# Mutational analysis of a nanobody against a Clostridium kluyveri DUF4183 protein

The target was a DUF4183 domain-containing protein from Clostridium kluyveri, possibly a single domain of it. The site was a surface formed mainly by β-strands, with adjoining loops.

Target sequence: MAGIKNFTNSTDKKLAITIYIRDGENPGNTAGTQQFSLDRFETKQITYGNARNIYLNGMNVVSMYDGQVTGEQKFIIQRGSPLDDLFNRNNHIWIKVIENLFDISSSND

Starting nanobody sequence: EVQLVESGGGTVQPGGSLRLSCEVSGTLSRYFRLGWDRQAPGKQRELVATIYHKDITGYADSVKGRFAISRDKDKNTVYLEMNNLKPEDTAVYYCDVRSVGSQDSPGPRSWGQGTQVTVSS

The predicted pose of the binder on its target:
Amino acid sequence: MAGIKNFTNSTDKKLAITIYIRDGENPGNTAGTQQFSLDRFETKQITYGNARNIYLNGMNVVSMYDGQVTGEQKFIIQRGSPLDDLFNRNNHIWIKVIENLFDISSSND
Amino acid sequence: EVQLVESGGGTVQPGGSLRLSCEVSGTLSRYFRLGWDRQAPGKQRELVATIYHKDITGYADSVKGRFAISRDKDKNTVYLEMNNLKPEDTAVYYCDVRSVGSQDSPGPRSWGQGTQVTVSS
Repeated sequence: MAGIKNFTNSTDKKLAITIYIRDGENPGNTAGTQQFSLDRFETKQITYGNARNIYLNGMNVVSMYDGQVTGEQKFIIQRGSPLDDLFNRNNHIWIKVIENLFDISSSND
Repeated sequence: EVQLVESGGGTVQPGGSLRLSCEVSGTLSRYFRLGWDRQAPGKQRELVATIYHKDITGYADSVKGRFAISRDKDKNTVYLEMNNLKPEDTAVYYCDVRSVGSQDSPGPRSWGQGTQVTVSS
């Protein structure tokens, strides 16, 4: 069964999201990317990868506002790290803005 | 199918307060988003405040610190506490619900008929 995760944009900005899919269990191996948009305050449930590839290697968040691009990028280097746990132990990713920087957190629902 | 009925609007002086209520009937999806939008004459509808499952909230910058959204699960009601109201808060306020979306499909939305808030001196 493929990976399933909820993504909530809890900001007032429209976001373009890229998720980076891990090939198997080793963060050094990649199985490509998947892109989707999140409107302001929107939640989407995203199915990604496949039965072999259920983990993420990271995420890129881009906001386009008045012609200006701002963004945040997180990549997982080490299996079991706090960032790995954030993306791969929880089923819901939250995107916020704190002091003009994107903040990415997670929870289980 | 979810139905929404707003109440609590009215006319207040600048600096005043109002509490809007929204009664929600029907079954909410697990990952629902409830919120309040507003629309002033000649302007686009804008999101004001939102509340997710597990009571996580969000606000538009223009109302942060002045408005508070909350939910009473026993009464299936969503509230908007509006404090320190300003003339620019004048609008029709709509309670809305949005179900979770997917890869290329935004979640379905429903909203009520709205309640008027007027802030004038």

Residues were numbered sequentially along each chain rather than by an antibody scheme. All structures and binding changes were computational predictions, not experimental observations.

In the starting model, the nanobody's CDR2 lay against target T8 and W94, while CDR3 paired with the strand carrying target T43 and Q45. Binder R33, L47 and T50 gathered around target F41. Each variant was compared with the best design so far, called the template. Mutations always refer to the binder.

## T50S/H53Y/G58K/R98L

Binder T50 packed on target F41, and binder H53 met target W94 and hydrogen-bonded to D109. Binder G58 and R98 grazed target F41 and E42, respectively. When these mutations were introduced, predicted binding weakened greatly. No reliable pose emerged, and no single mutation could be blamed.

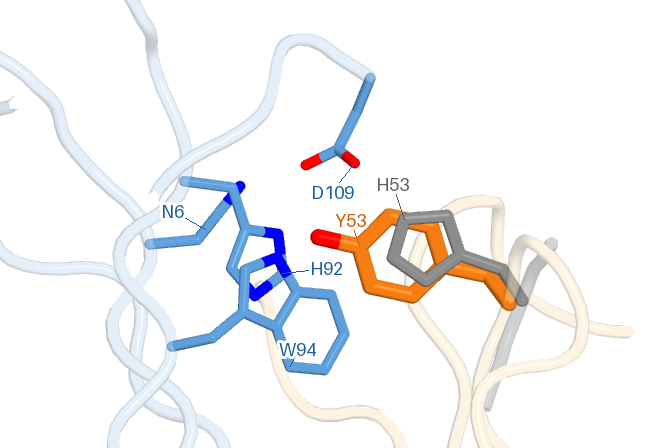
H53Y near target N6, H92, W94 and D109, overlaid on the template pose, with the old side chain gray, the new one orange and target residues blue. Each close-up shows one of several predicted models, with close polar atoms joined by dashes; some don't hold up in repeat predictions, and the text doesn't count them.

## Y31D/K54R/G58L/S102D

Binder Y31 rested on target N6 and D109, and binder K54 hydrogen-bonded to the target N108 backbone. Binder G58 and S102 made only light contact. The variant showed far poorer predicted binding and no dependable pose. The added aspartates may have suited the acidic surroundings of target D109 and E42 poorly, but their effects were not isolated.

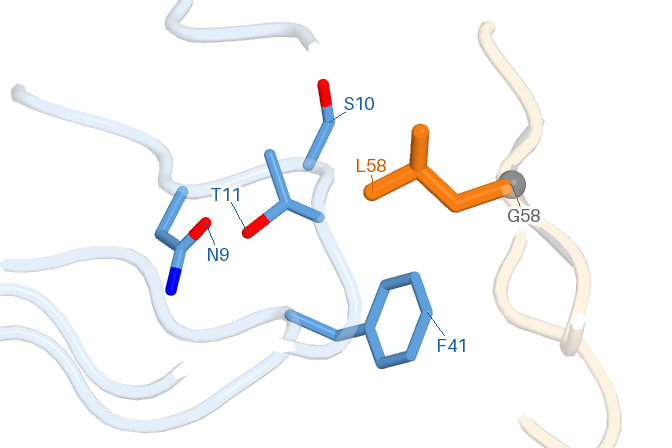
G58L near target N9, S10, T11 and F41, overlaid on the template pose.

## G58P/R98K/V100I/S102L

Binder V100 packed against target T43, K44 and Q45, whereas the other three positions only brushed the target. In short, the prediction was much worse. The complex could not be modelled confidently; extra bulk beside the target strand and a backbone-restricting proline were both possible causes.

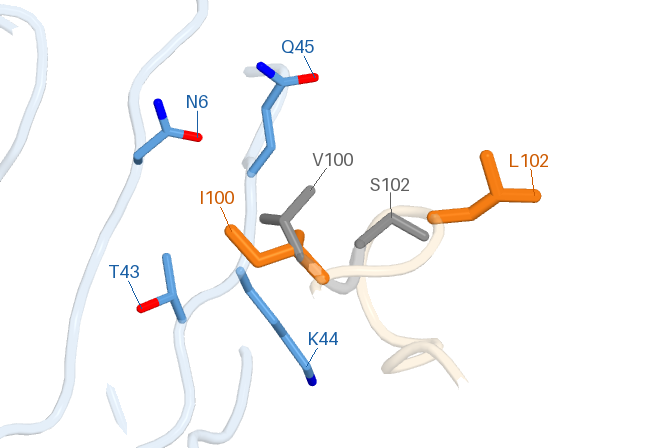
V100I and S102L with target N6, T43, K44 and Q45.

## Y52F/G58E/R98Y/G101R

Binder Y52 packed on target T8 and W94 and hydrogen-bonded to the F41 backbone. Binder G101 paired backbone to backbone with target T43 and Q45, while binder G58 and R98 were peripheral. The predicted verdict was a severely impaired binder with no settled pose. Losing the tyrosine hydroxyl or crowding the strand pairing could have contributed.

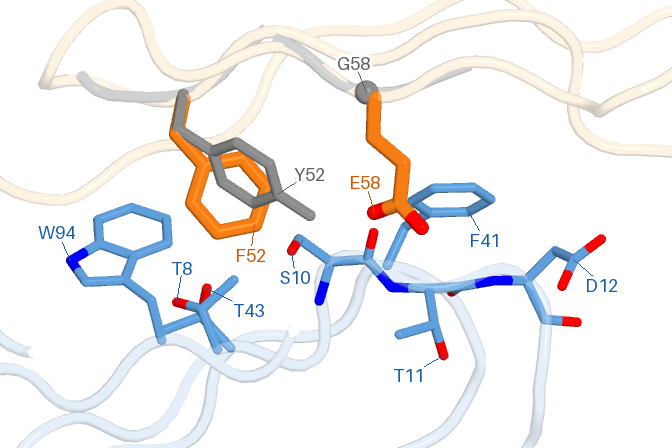
Y52F and G58E near target T8, S10, T11, D12, F41, T43 and W94, overlaid on the template pose.

## T50I/G107N

Binder T50 lay against target F41, and binder G107 skimmed target E42. The predicted effect on binding was strongly detrimental, leaving no credible pose. Both mutations added bulk beside neighboring target residues, but their contributions could not be separated.

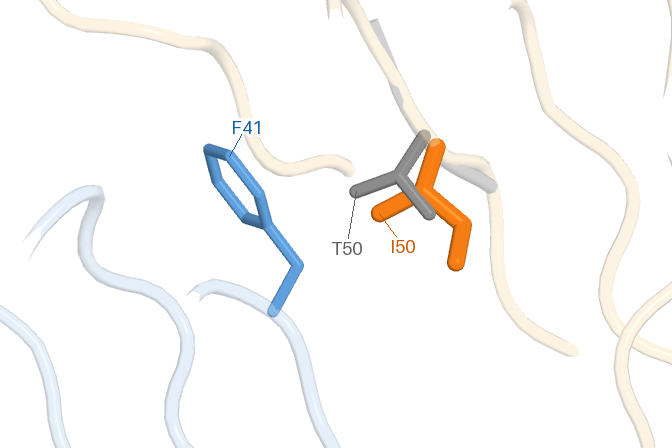
T50I with target F41.

## R33A/R98Y/G101Y/Q103V

Binder R33 packed on target F41 and hydrogen-bonded to its backbone, and binder R98 grazed target E42. Binder G101 paired with the target strand, while binder Q103 hydrogen-bonded to target Q34, the Q35 backbone and K44. With these mutations, predicted binding fell sharply and the pose became uncertain. Alanine and valine lack polar side chains, so several anchors were probably lost together.

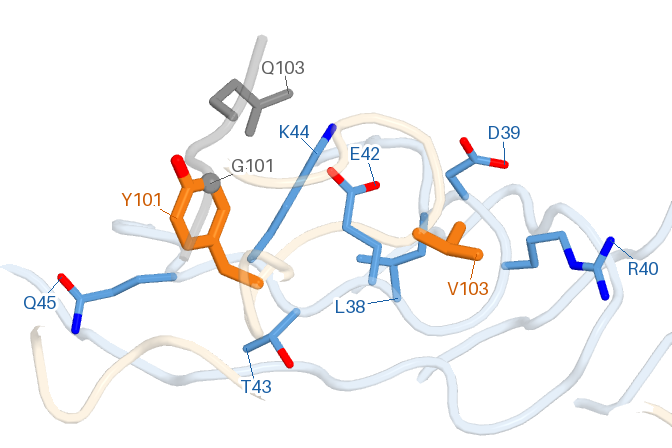
G101Y and Q103V near target L38, D39, R40, E42, T43, K44 and Q45, overlaid on the template pose.

## K54N/S102T

Binder K54 hydrogen-bonded to the target N108 backbone, and binder S102 lightly touched target K44, Q45 and I46. The variant showed essentially unchanged predicted binding and was not retained. Binder N54 packed on target W94, T102 remained peripheral, and Q103 gained packing on target I46. The new packing may have offset the lost hydrogen bond.

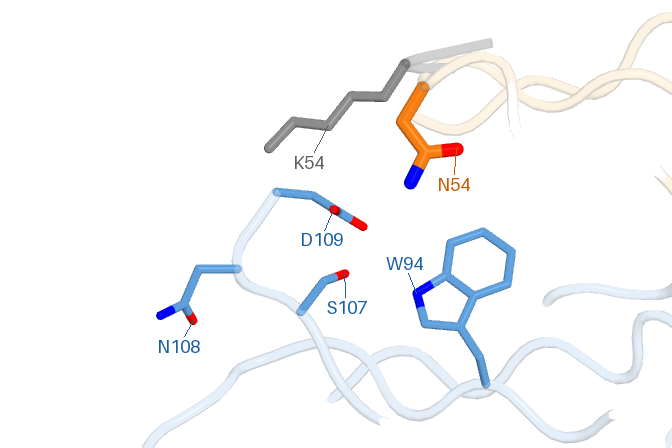
K54N with target W94, S107, N108 and D109.

## R33K

Binder R33 engaged both the side chain and backbone of target F41. The prediction for lysine was, put simply, far worse, and no trustworthy pose was found. Because the charge was preserved, arginine's reach and flat, hydrogen-bonding guanidinium group were probably what mattered.

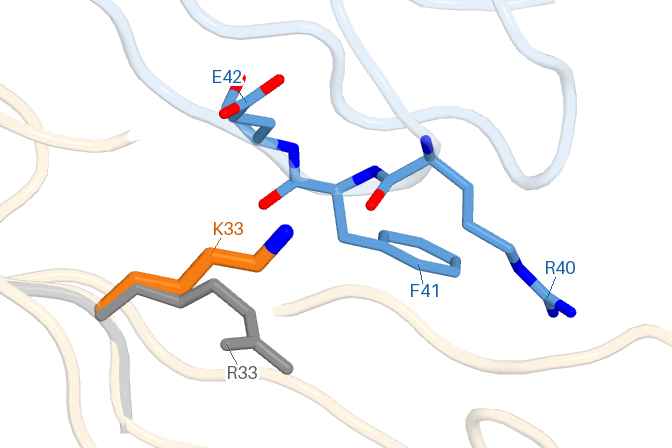
R33K near target R40, F41 and E42, overlaid on the template pose.

## Y31F

Binder Y31 packed on target N6 and D109. The variant was judged an equivalent binder in the model, and the template stayed. Binder F31 kept both contacts, suggesting that the hydroxyl contributed little here, although binder R33 lost its hydrogen bond to the target F41 backbone.

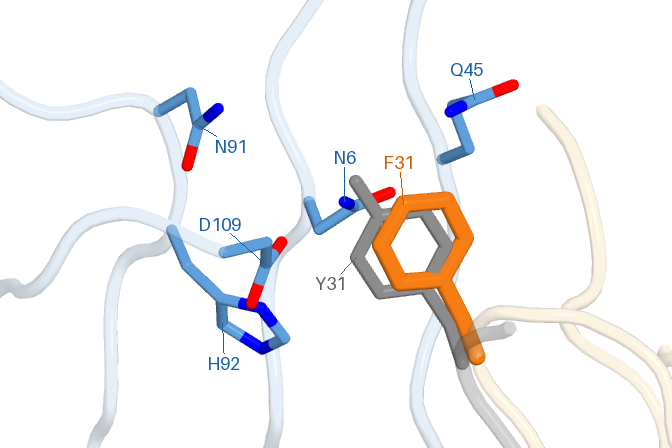
Y31F with target N6, Q45, N91, H92 and D109.

## K54Y/I56Y

Binder K54 bonded to the target N108 backbone, and binder I56 packed on target W94. The computed effect of the two tyrosines was highly unfavorable, with no well-defined pose. Aromatic rings can pack well on tryptophan, but this pair may have overfilled the space.

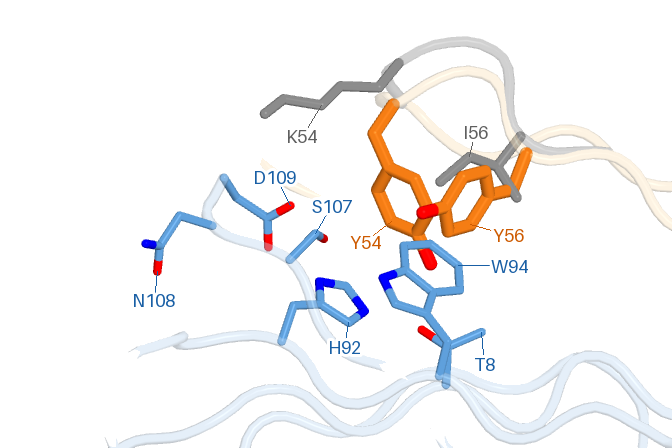
K54Y and I56Y near target T8, H92, W94, S107, N108 and D109, overlaid on the template pose.

## G107S

Binder G107 made glancing contact with target E42. When serine was introduced, predicted binding weakened. The new serine hydrogen-bonded to target E42 and the T43 backbone, but binder Q103 lost its backbone hydrogen bond to target K44. The added bonds may have come at the cost of CDR3's fit, consistent with the result for T50I/G107N.

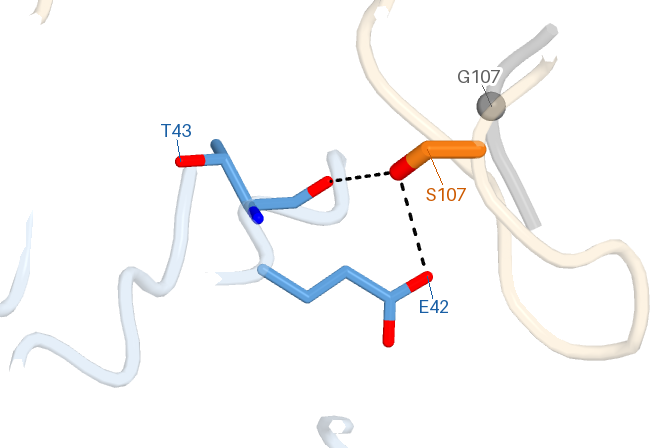
G107S with target E42 and T43.

## V100A

Binder V100 packed across target T43, K44 and Q45. The variant showed better predicted binding and became the template. Binder A100 packed only on target T43, and binder Y31 gained a hydrogen bond to target N6. A smaller side chain probably let the loop settle more comfortably against the strand, despite making less contact.

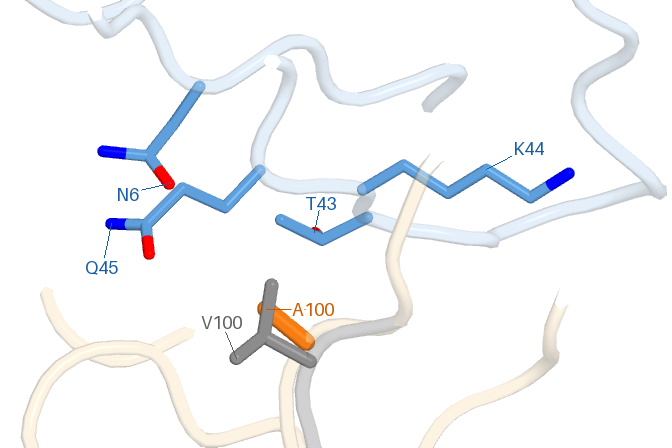
V100A with target N6, T43, K44 and Q45.

## T50I/G58V

Binder T50 packed on target F41, and binder G58 brushed target S10 and F41. In a word, the prediction was neutral, so the V100A template remained.

Both new side chains packed on target F41, and binder F32 and H53 gained packing on target T43 and D109, respectively. However, binder Y31 lost contact with target N6, and binder Y52 lost a hydrogen bond to the target N9 backbone. Gains and losses apparently cancelled. The tolerance of T50I here pointed toward G107N as the earlier liability, although the backgrounds differed.

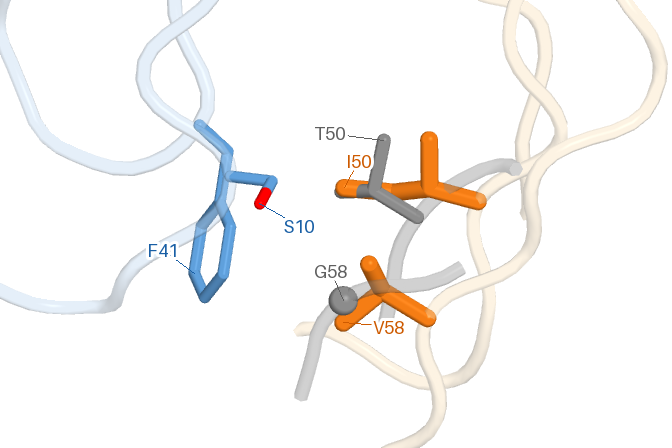
G58V and T50I with target S10 and F41.

## G58S

Binder G58 sat at the edge of target S10 and F41. The predicted verdict on serine was a much weaker binder, without a convincing pose. Size alone could not explain this, since valine had been tolerated alongside T50I. A hydroxyl may have been poorly suited to the surface of the phenylalanine ring.

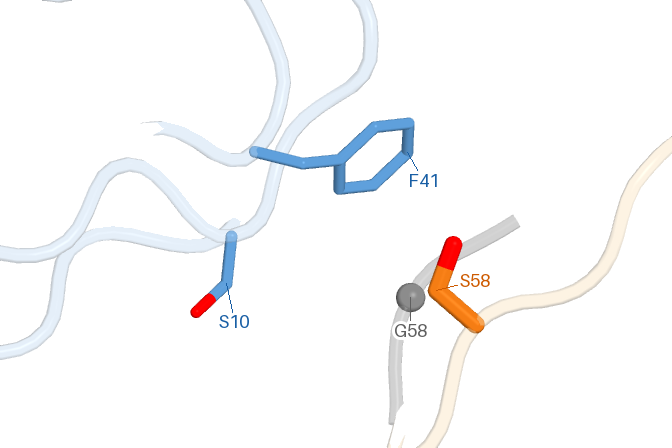
G58S with target S10 and F41.

## Y31L/R33I/G58L/G101D

Binder Y31 packed on and hydrogen-bonded to target N6, and binder R33 bonded to the target F41 backbone. Binder G58 grazed target S10 and F41, and binder G101 paired with target T43 and Q45. The effect on predicted binding was severely detrimental.

The nanobody adopted a different pose. Its L31 met target F75 and I77, I33 met target Q73, L58 met target V62 and V69, and D101 met target I77. Losing the original anchors while adding hydrophobic side chains may have drawn it to this largely nonpolar patch.

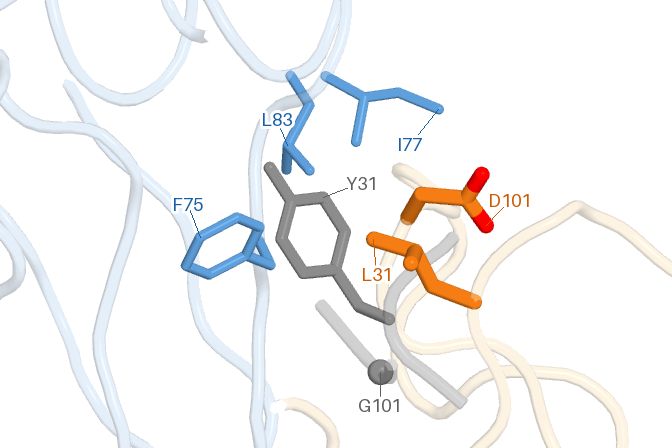
Y31L and G101D with target F75, I77 and L83, with the template overlaid on the variant's pose.

## K54G

In the current template, binder K54 packed on target W94 and S107 and hydrogen-bonded to the N108 backbone. Introducing glycine greatly weakened predicted binding, and no pose could be assigned with confidence. Since asparagine had been tolerated, the likely problem was lost packing or a looser loop rather than lost charge.

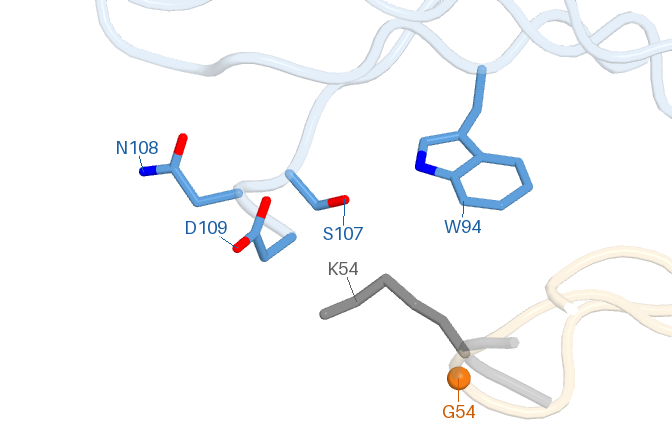
K54G near target W94, S107, N108 and D109, overlaid on the template pose.

## R30W/Y31F/I56L/A100L

Binder R30 grazed target D109, Y31 engaged target N6, I56 packed on target W94, and A100 packed on target T43. The variant showed much poorer predicted binding and no reliable pose. Renewed bulk at position 100 was a plausible cause, given the V100A result, but was not isolated.

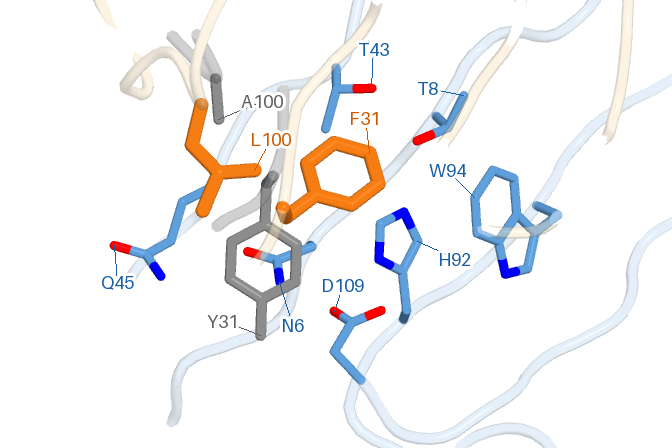
Y31F and A100L with target N6, T8, T43, Q45, H92, W94 and D109.

## Y31N/S102T

Binder Y31 packed on and hydrogen-bonded to target N6, while binder S102 skirted target K44, Q45 and I46. Summed up, the prediction was better, and both mutations joined V100A in the template.

Binder N31 hydrogen-bonded to target H92, T102 still made only light contact, and Q103 gained packing on target F36. A compact amide may have suited this polar corner, although neither mutation was tested alone.

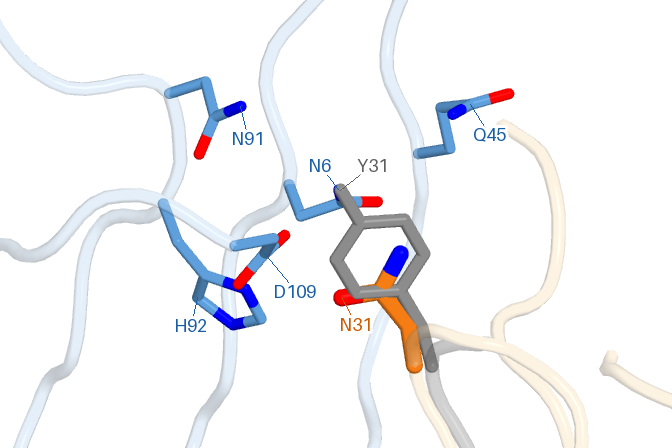
Y31N with target N6, Q45, N91, H92 and D109.

## K54N/D55G/I56R/S105N

Binder K54 packed on target W94 and bonded to the N108 backbone, and binder I56 packed on target W94 and K96. Binder D55 and S105 had no persistent target contact. The predicted verdict was an improved binder, and all four mutations were carried forward.

Binder N54 and R56 both packed on target W94, and R56 hydrogen-bonded to target S105. Binder G55 and N105 had no lasting contact. Binder Y52 lost its bond to the target N9 backbone, and binder Q103 lost its packing on target F36. Arginine can lie against an indole ring while donating hydrogen bonds, which may have helped, but credit belonged to the set.

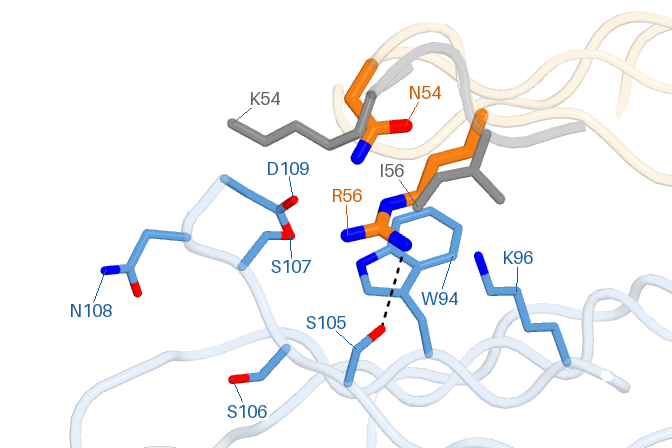
I56R and K54N with target W94, K96, S105, S106, S107, N108 and D109.

## The resulting design and what the target favors

The best design carried Y31N/K54N/D55G/I56R/V100A/S102T/S105N. It was predicted to bind far better than the starting nanobody, with a confidently modelled interface.

Final sequence: EVQLVESGGGTVQPGGSLRLSCEVSGTLSRNFRLGWDRQAPGKQRELVATIYHNGRTGYADSVKGRFAISRDKDKNTVYLEMNNLKPEDTAVYYCDVRSAGTQDNPGPRSWGQGTQVTVSS

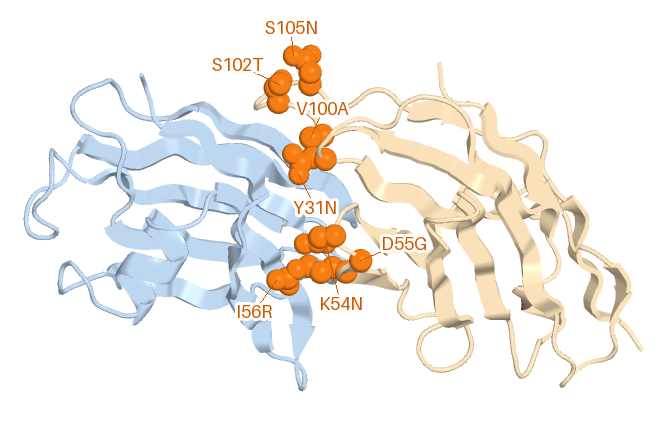
The final complex, with the target pale blue, the binder pale orange and side chains that differ from the start shown as orange spheres.

The predictions favored a binder that engaged three regions. Target F41 was enclosed by binder R33, L47 and T50, with its backbone bonded by R33 and Y52. Arginine at binder position 33 was strongly preferred over lysine. Glycine was the safest choice at 58, where valine was tolerated together with T50I.

Target W94 was covered by binder Y52, H53, N54 and R56. The predictions favored side chains here that combined packing with hydrogen-bonding capacity, as in binder H53 reaching target D109 and binder R56 reaching target S105. Nearby, binder N31 offered a small polar partner to target H92.

Along target T43 to Q45, the predictions favored close backbone pairing, with alanine at binder position 100, glycine at 101, and Q103 reaching target Q34, Q35 and K44. Glycine at 101 was retained, although its replacements were tested only in combination.

The predictions disfavored replacing binder G107, serine at 58, glycine at 54 and paired tyrosines at 54 and 56. Variants with large residues at 100 or 101 also fared poorly. Overall, preserving the fit along the target strand appeared to matter more than adding contacts.